# Antibody variants against the RNA-binding protein Hfq

Hfq target sequence: MKATYNIQDYFLNQLRKDSVPTTVFLISGYQLRGLIKSFDNFTVILESEGKQQLIYKHAISTFAPARNVTLYEQETETEEVTR

Starting antibody Fv: VH: EVQLQESGPSLVKPSQTLSLTCSVTGDSITNGLWSWIRKFPGNKLEYMGYIHNEIFKNYHPSLKSRISITRDTSKNQYYLQLNSVTTEDTATYYCASALGDVWGAGTTVTVSS VL: DIVLTQSPATLSVTPGDSVSLSCRASQSVFLFFHWYQQKSHESPRLLIKYKNELVSGIPSRFSGSGSGTDFTLSINSVETEDFGMYFCQQTMHTTWTFGGGTKLEIK

The site spans Hfq strands bearing F25, Q31, R33, L35 and T62, and loops bearing P21, E49, A66 and R67. Residues are numbered sequentially along each chain, not by an antibody scheme. All structures and effects on binding described here are computed, not measured. Each variant is compared with the parent sequence, the best design up to that point.

## Light-chain F30→N, E53→S, M92→D and T94→Y

Light-chain F30 packs against Hfq L35, S48 and E49, and light-chain E53 forms a salt bridge with Hfq R67. The M92 backbone hydrogen-bonds to Hfq R33, which T94 only grazes. The variant is predicted to bind more weakly and has no reliable pose. Losing the ring and the salt bridge may both contribute.

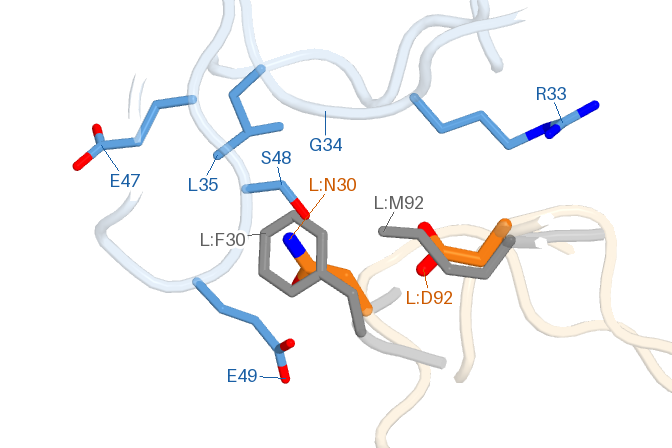
Light-chain F30→N and M92→D on the parent's pose near Hfq R33, L35 and E49, with old side chains gray, new ones orange and Hfq blue. Each close-up shows one of several predicted models, with close polar atoms joined by dashes; only those that persist from model to model count as bonds in the text.

## Light-chain S28→K

This CDR-L1 serine hydrogen-bonds to Hfq E49. Lysine is predicted to be deleterious, and its placement is uncertain. Despite its complementary charge, it may be too long to replace a close hydrogen bond.

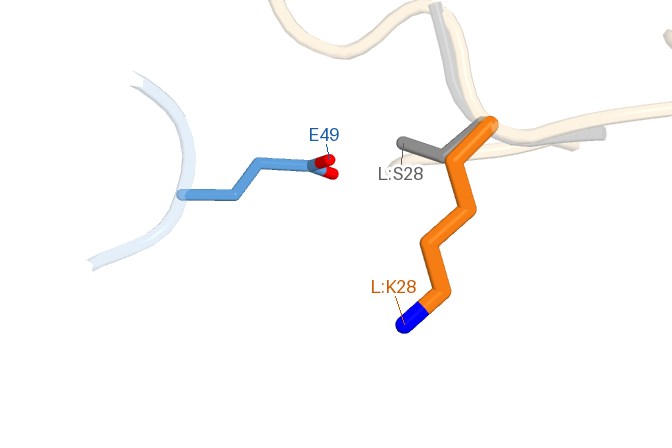
Light-chain S28→K on the parent's pose beside Hfq E49.

## Heavy-chain Y50→E and N58→T, light-chain S28→N and Y50→I

Heavy-chain Y50 lies against Hfq F25 and hydrogen-bonds to Hfq Q31, which heavy-chain N58 brushes. Light-chain S28 bonds to Hfq E49, and light-chain Y50 covers Hfq P21 and A66. Together the mutations are predicted to diminish binding. No dependable pose emerges, but removing both tyrosines plausibly costs packing.

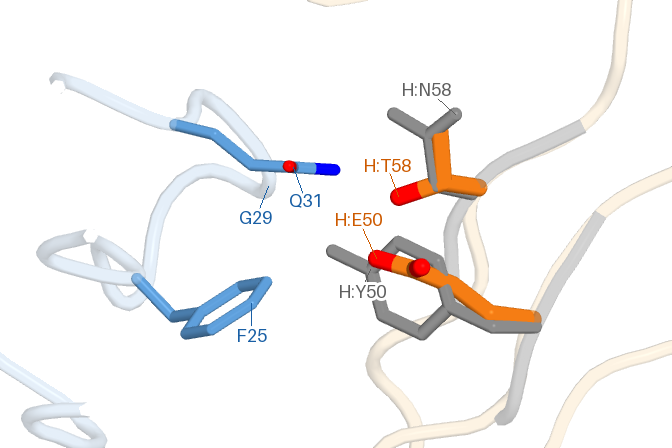
Heavy-chain Y50→E and N58→T on the parent's pose near Hfq F25 and Q31.

## Light-chain L31→I and M92→K

Light-chain L31 rests on Hfq L35, while M92 bonds through its backbone to Hfq R33. The pair is predicted to be deleterious, with the binding mode unresolved. Lysine may be repelled by the arginine, or the branched isoleucine may fit poorly.

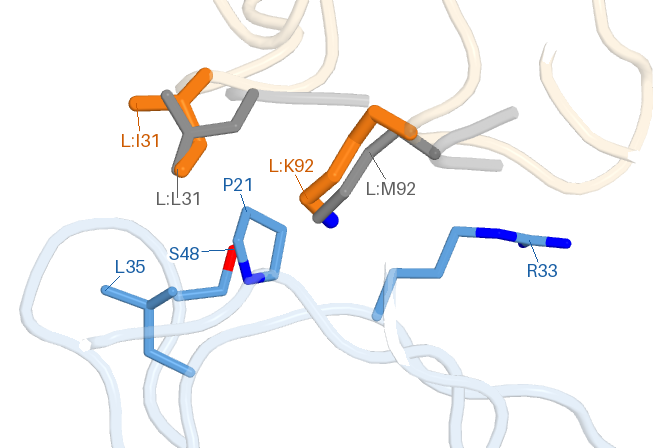
Light-chain L31→I and M92→K near Hfq R33 and L35.

## Light-chain E53→W

The CDR-L2 glutamate pairs with Hfq R67. With tryptophan, the antibody is predicted to bind more tightly, and this becomes the parent sequence. The indole packs against Hfq A66 and R67. Covering the alanine and lying along the arginine probably outweighs a salt bridge that must compete with water.

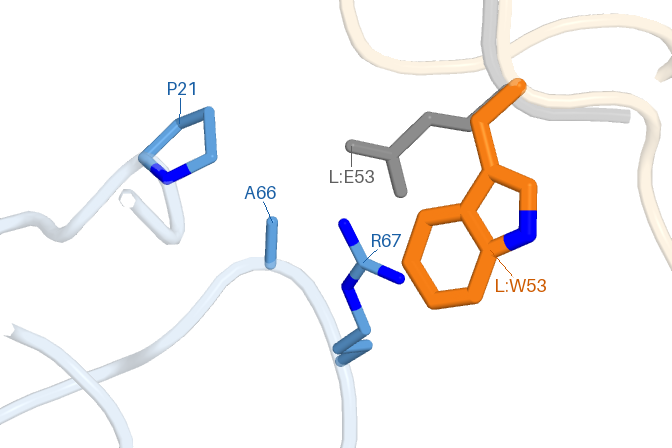
Light-chain E53→W with Hfq P21, A66 and R67.

## Heavy-chain Y50→H and light-chain L31→T

Heavy-chain Y50 contacts Hfq F25 and Q31, while light-chain L31 now only skims Hfq P21 and L35. The variant is predicted to bind much more weakly and cannot be placed reliably. Histidine may fall short of Hfq Q31, though the threonine could share responsibility.

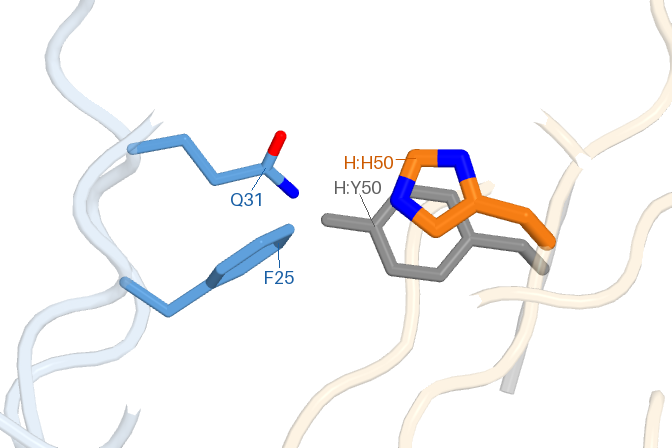
Heavy-chain Y50→H beside Hfq F25 and Q31.

## Light-chain F30→S and L31→H

Light-chain F30 covers Hfq L35, S48 and E49, and its neighbor L31 makes marginal contact. This combination is predicted to diminish binding sharply. Its pose is uncertain, but two more polar residues would probably cover Hfq L35 poorly.

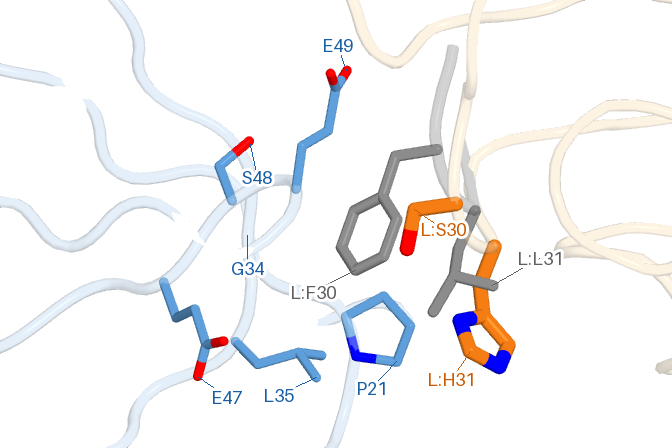
Light-chain F30→S and L31→H near Hfq L35, S48 and E49.

## Light-chain T94→N and W96→F

In CDR-L3, T94 has no persistent contact and W96 lies against Hfq R33. The pair is predicted to be beneficial and is carried forward. Light-chain N94 hydrogen-bonds to Hfq Q31 and R33, while F96 maintains the packing. The new bonds are a likely source of the gain, although the smaller ring may also help.

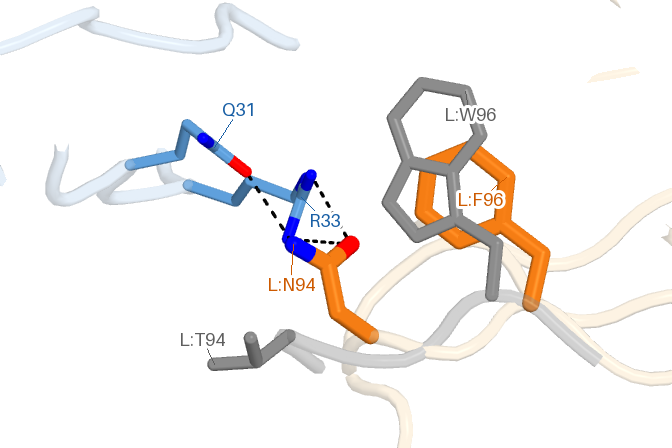
Light-chain T94→N and W96→F with Hfq Q31 and R33.

## Light-chain F30→K

In the current parent sequence, this ring contacts Hfq G34, L35, S48 and E49. Lysine is predicted to be strongly deleterious, leaving no trustworthy pose. Alongside the asparagine and serine variants, this single mutation suggests that the patch needs broad nonpolar coverage more than a charge partner for Hfq E49.

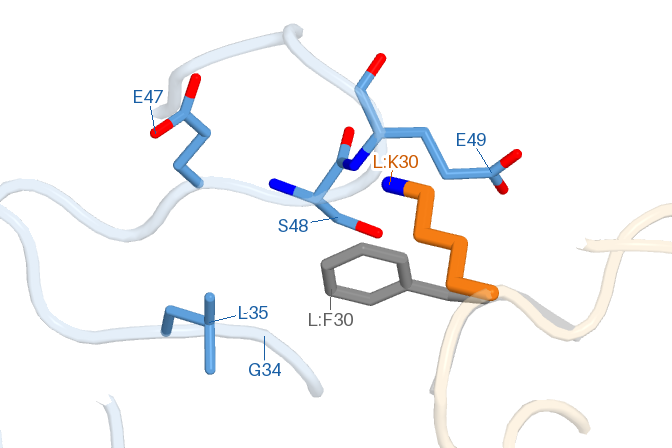
Light-chain F30→K on the parent's pose near Hfq L35, S48 and E49.

## Heavy-chain N31→S and H52→F

Heavy-chain N31 makes no lasting contact, and H52 at this stage only grazes Hfq T62. The mutations are predicted to boost binding, and both enter the parent sequence. Heavy-chain F52 packs against Hfq F25 and T62, while S31 still lacks a stable contact. The more hydrophobic ring probably suits this surface, although it is not tested alone.

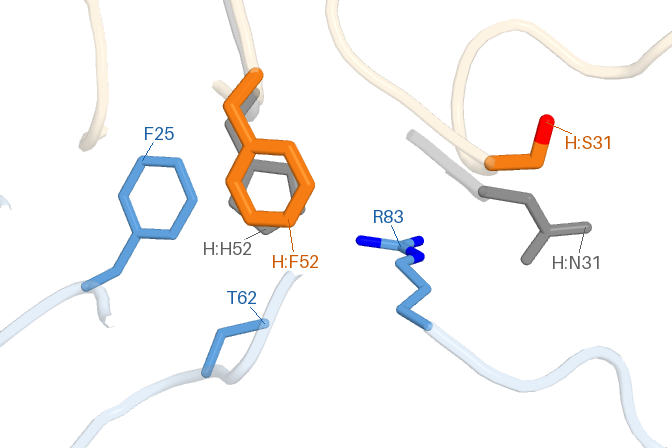
Heavy-chain N31→S and H52→F with Hfq F25 and T62.

## Light-chain S28→N and F32→L

Light-chain S28 bonds to Hfq E49, and F32 sits against Hfq P21, R33 and G34. The resulting antibody is predicted to bind far more weakly, with no well-defined pose. Leucine may not reproduce a flat ring's fit over glycine, but S28→N also appears in an earlier unfavorable variant.

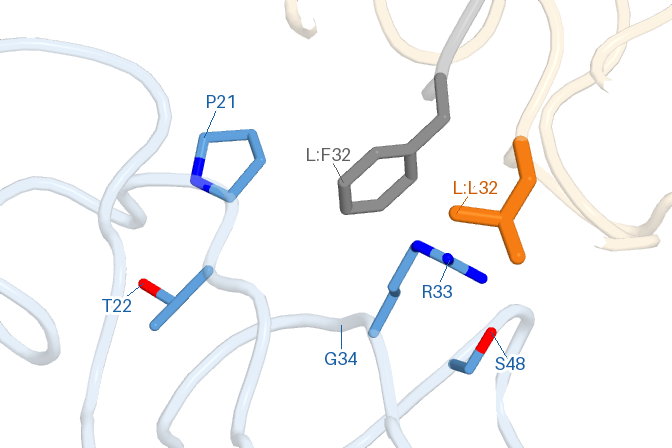
Light-chain F32→L near Hfq P21, R33 and G34.

## Heavy-chain S31→N, light-chain W53→E, T91→L and M92→D

Heavy-chain S31 has no stable contact. Light-chain W53 now covers Hfq P21, A66 and R67, and the T91 and M92 backbones bond to Hfq R33. The set is predicted to be highly deleterious, and its docking is ambiguous. Reverting the tryptophan presumably surrenders its earlier gain, and the CDR-L3 mutations may disturb the backbone bonds.

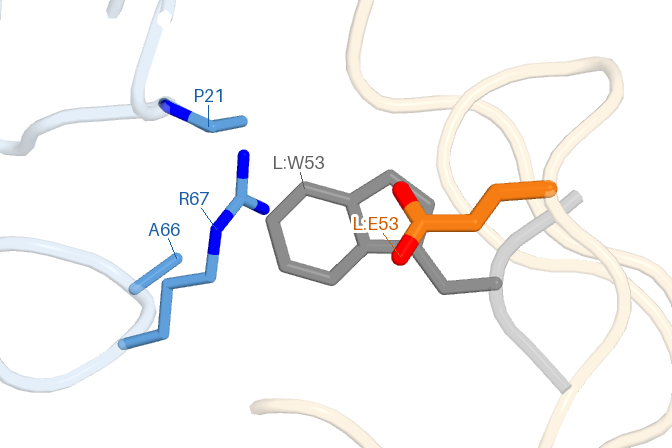
Light-chain W53→E near Hfq P21, A66 and R67.

## Light-chain F32→Y

This phenylalanine packs against Hfq P21, R33 and G34. Adding a hydroxyl is predicted to diminish binding. Tyrosine nevertheless keeps that packing and hydrogen-bonds to the backbone of Hfq T22 and G34, while heavy-chain L99 gains contact with Hfq A66. These contacts do not explain the loss; one possibility is the cost of stripping water from the hydroxyl.

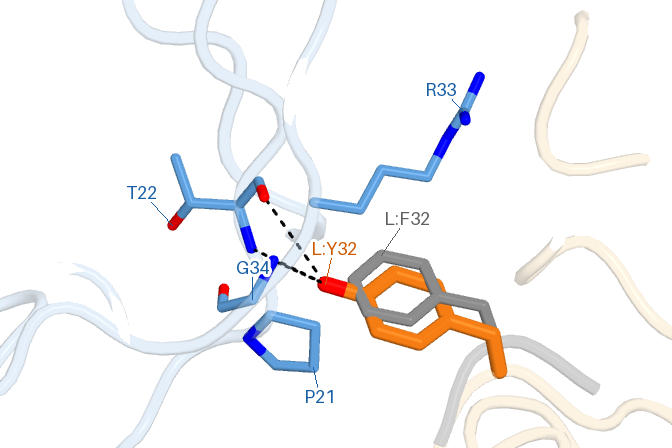
Light-chain F32→Y with Hfq P21, T22, R33 and G34.

## Heavy-chain E54→D, I55→R and N58→Q, light-chain T91→S

None of the three CDR-H2 residues holds a steady contact, while the light-chain T91 backbone bonds to Hfq R33. The variant is predicted to bind more tightly and becomes the parent sequence. Heavy-chain R55 brushes Hfq I27 and S61, heavy-chain Q58 grazes Hfq Q31, and heavy-chain D54 has no lasting contact. Light-chain S91 retains the backbone bond, but heavy-chain L33 loses its packing against Hfq F25. These changes offer no clear explanation for the gain.

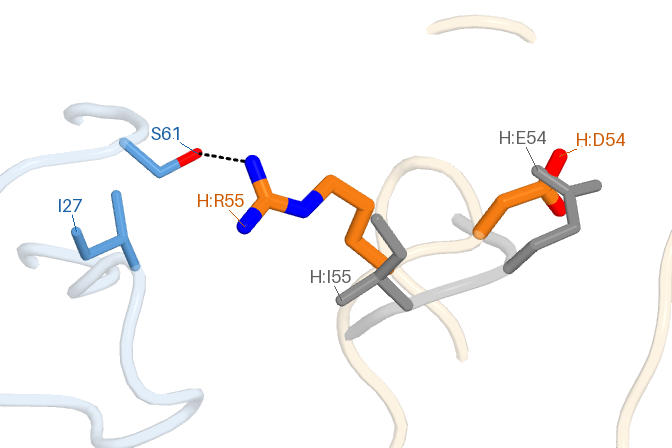
Heavy-chain E54→D and I55→R with Hfq I27 and S61.

## Heavy-chain D101→W and light-chain F32→G

Heavy-chain D101, in CDR-H3, has no consistent contact, whereas light-chain F32 lies against Hfq P21, R33 and G34. This variant is predicted to bind much more weakly and lacks a credible pose. Removing the ring probably leaves a gap, though the added tryptophan may also interfere.

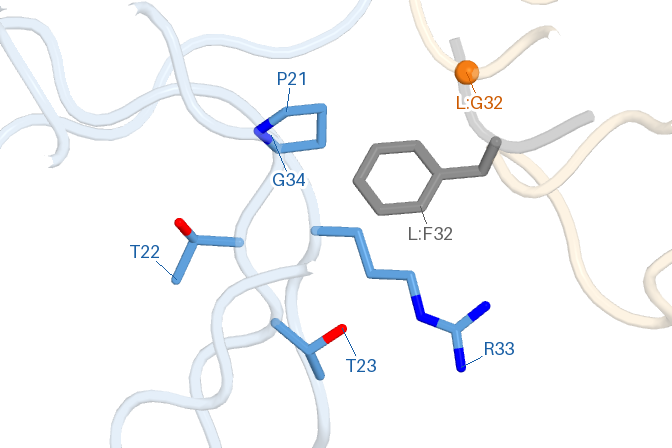
Light-chain F32→G near Hfq P21, R33 and G34.

## The final design and what Hfq favors

The best design carries heavy-chain N31→S, H52→F, E54→D, I55→R and N58→Q, with light-chain E53→W, T91→S, T94→N and W96→F. It is predicted to bind far more tightly than the starting antibody, and its interface is modelled with confidence.

Final sequence: VH: EVQLQESGPSLVKPSQTLSLTCSVTGDSITSGLWSWIRKFPGNKLEYMGYIFNDRFKQYHPSLKSRISITRDTSKNQYYLQLNSVTTEDTATYYCASALGDVWGAGTTVTVSS VL: DIVLTQSPATLSVTPGDSVSLSCRASQSVFLFFHWYQQKSHESPRLLIKYKNWLVSGIPSRFSGSGSGTDFTLSINSVETEDFGMYFCQQSMHNTFTFGGGTKLEIK

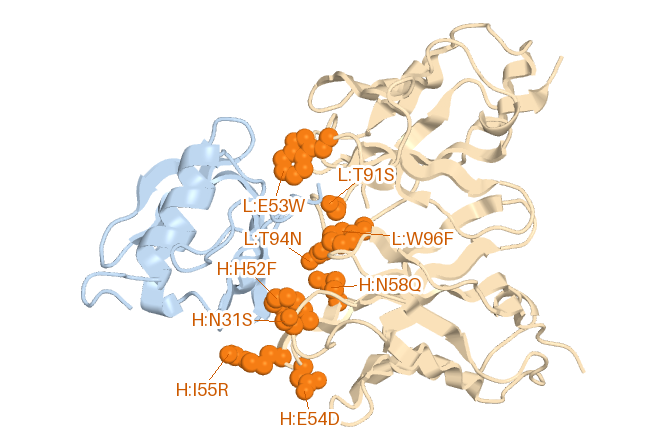
The final complex, with Hfq pale blue, the antibody pale orange and side chains that differ from the start as orange spheres.

The predictions favor aromatic coverage across the site. Light-chain F30, assisted by L31, covers Hfq L35, and light-chain F32 lies over Hfq P21, R33 and G34. Light-chain Y50 and W53 cover Hfq P21 and A66, with W53 extending to R67. Heavy-chain F52 and F56 pack around Hfq F25.

The favored polar contacts center on Hfq Q31 and R33. Heavy-chain Y50 bonds to the glutamine, the light-chain S91 and M92 backbones bond to the arginine, and light-chain N94 bridges both, with light-chain F96 packing against the arginine.

The predictions disfavor lysine at light-chain 28 or 30, glutamate in place of light-chain W53, and even tyrosine in place of light-chain F32. Replacing light-chain L31, light-chain M92 or either Y50 also fares poorly, though only combinations test this. On this surface, complementary charges and extra hydrogen bonds appear to be unreliable substitutes for a well-fitted ring.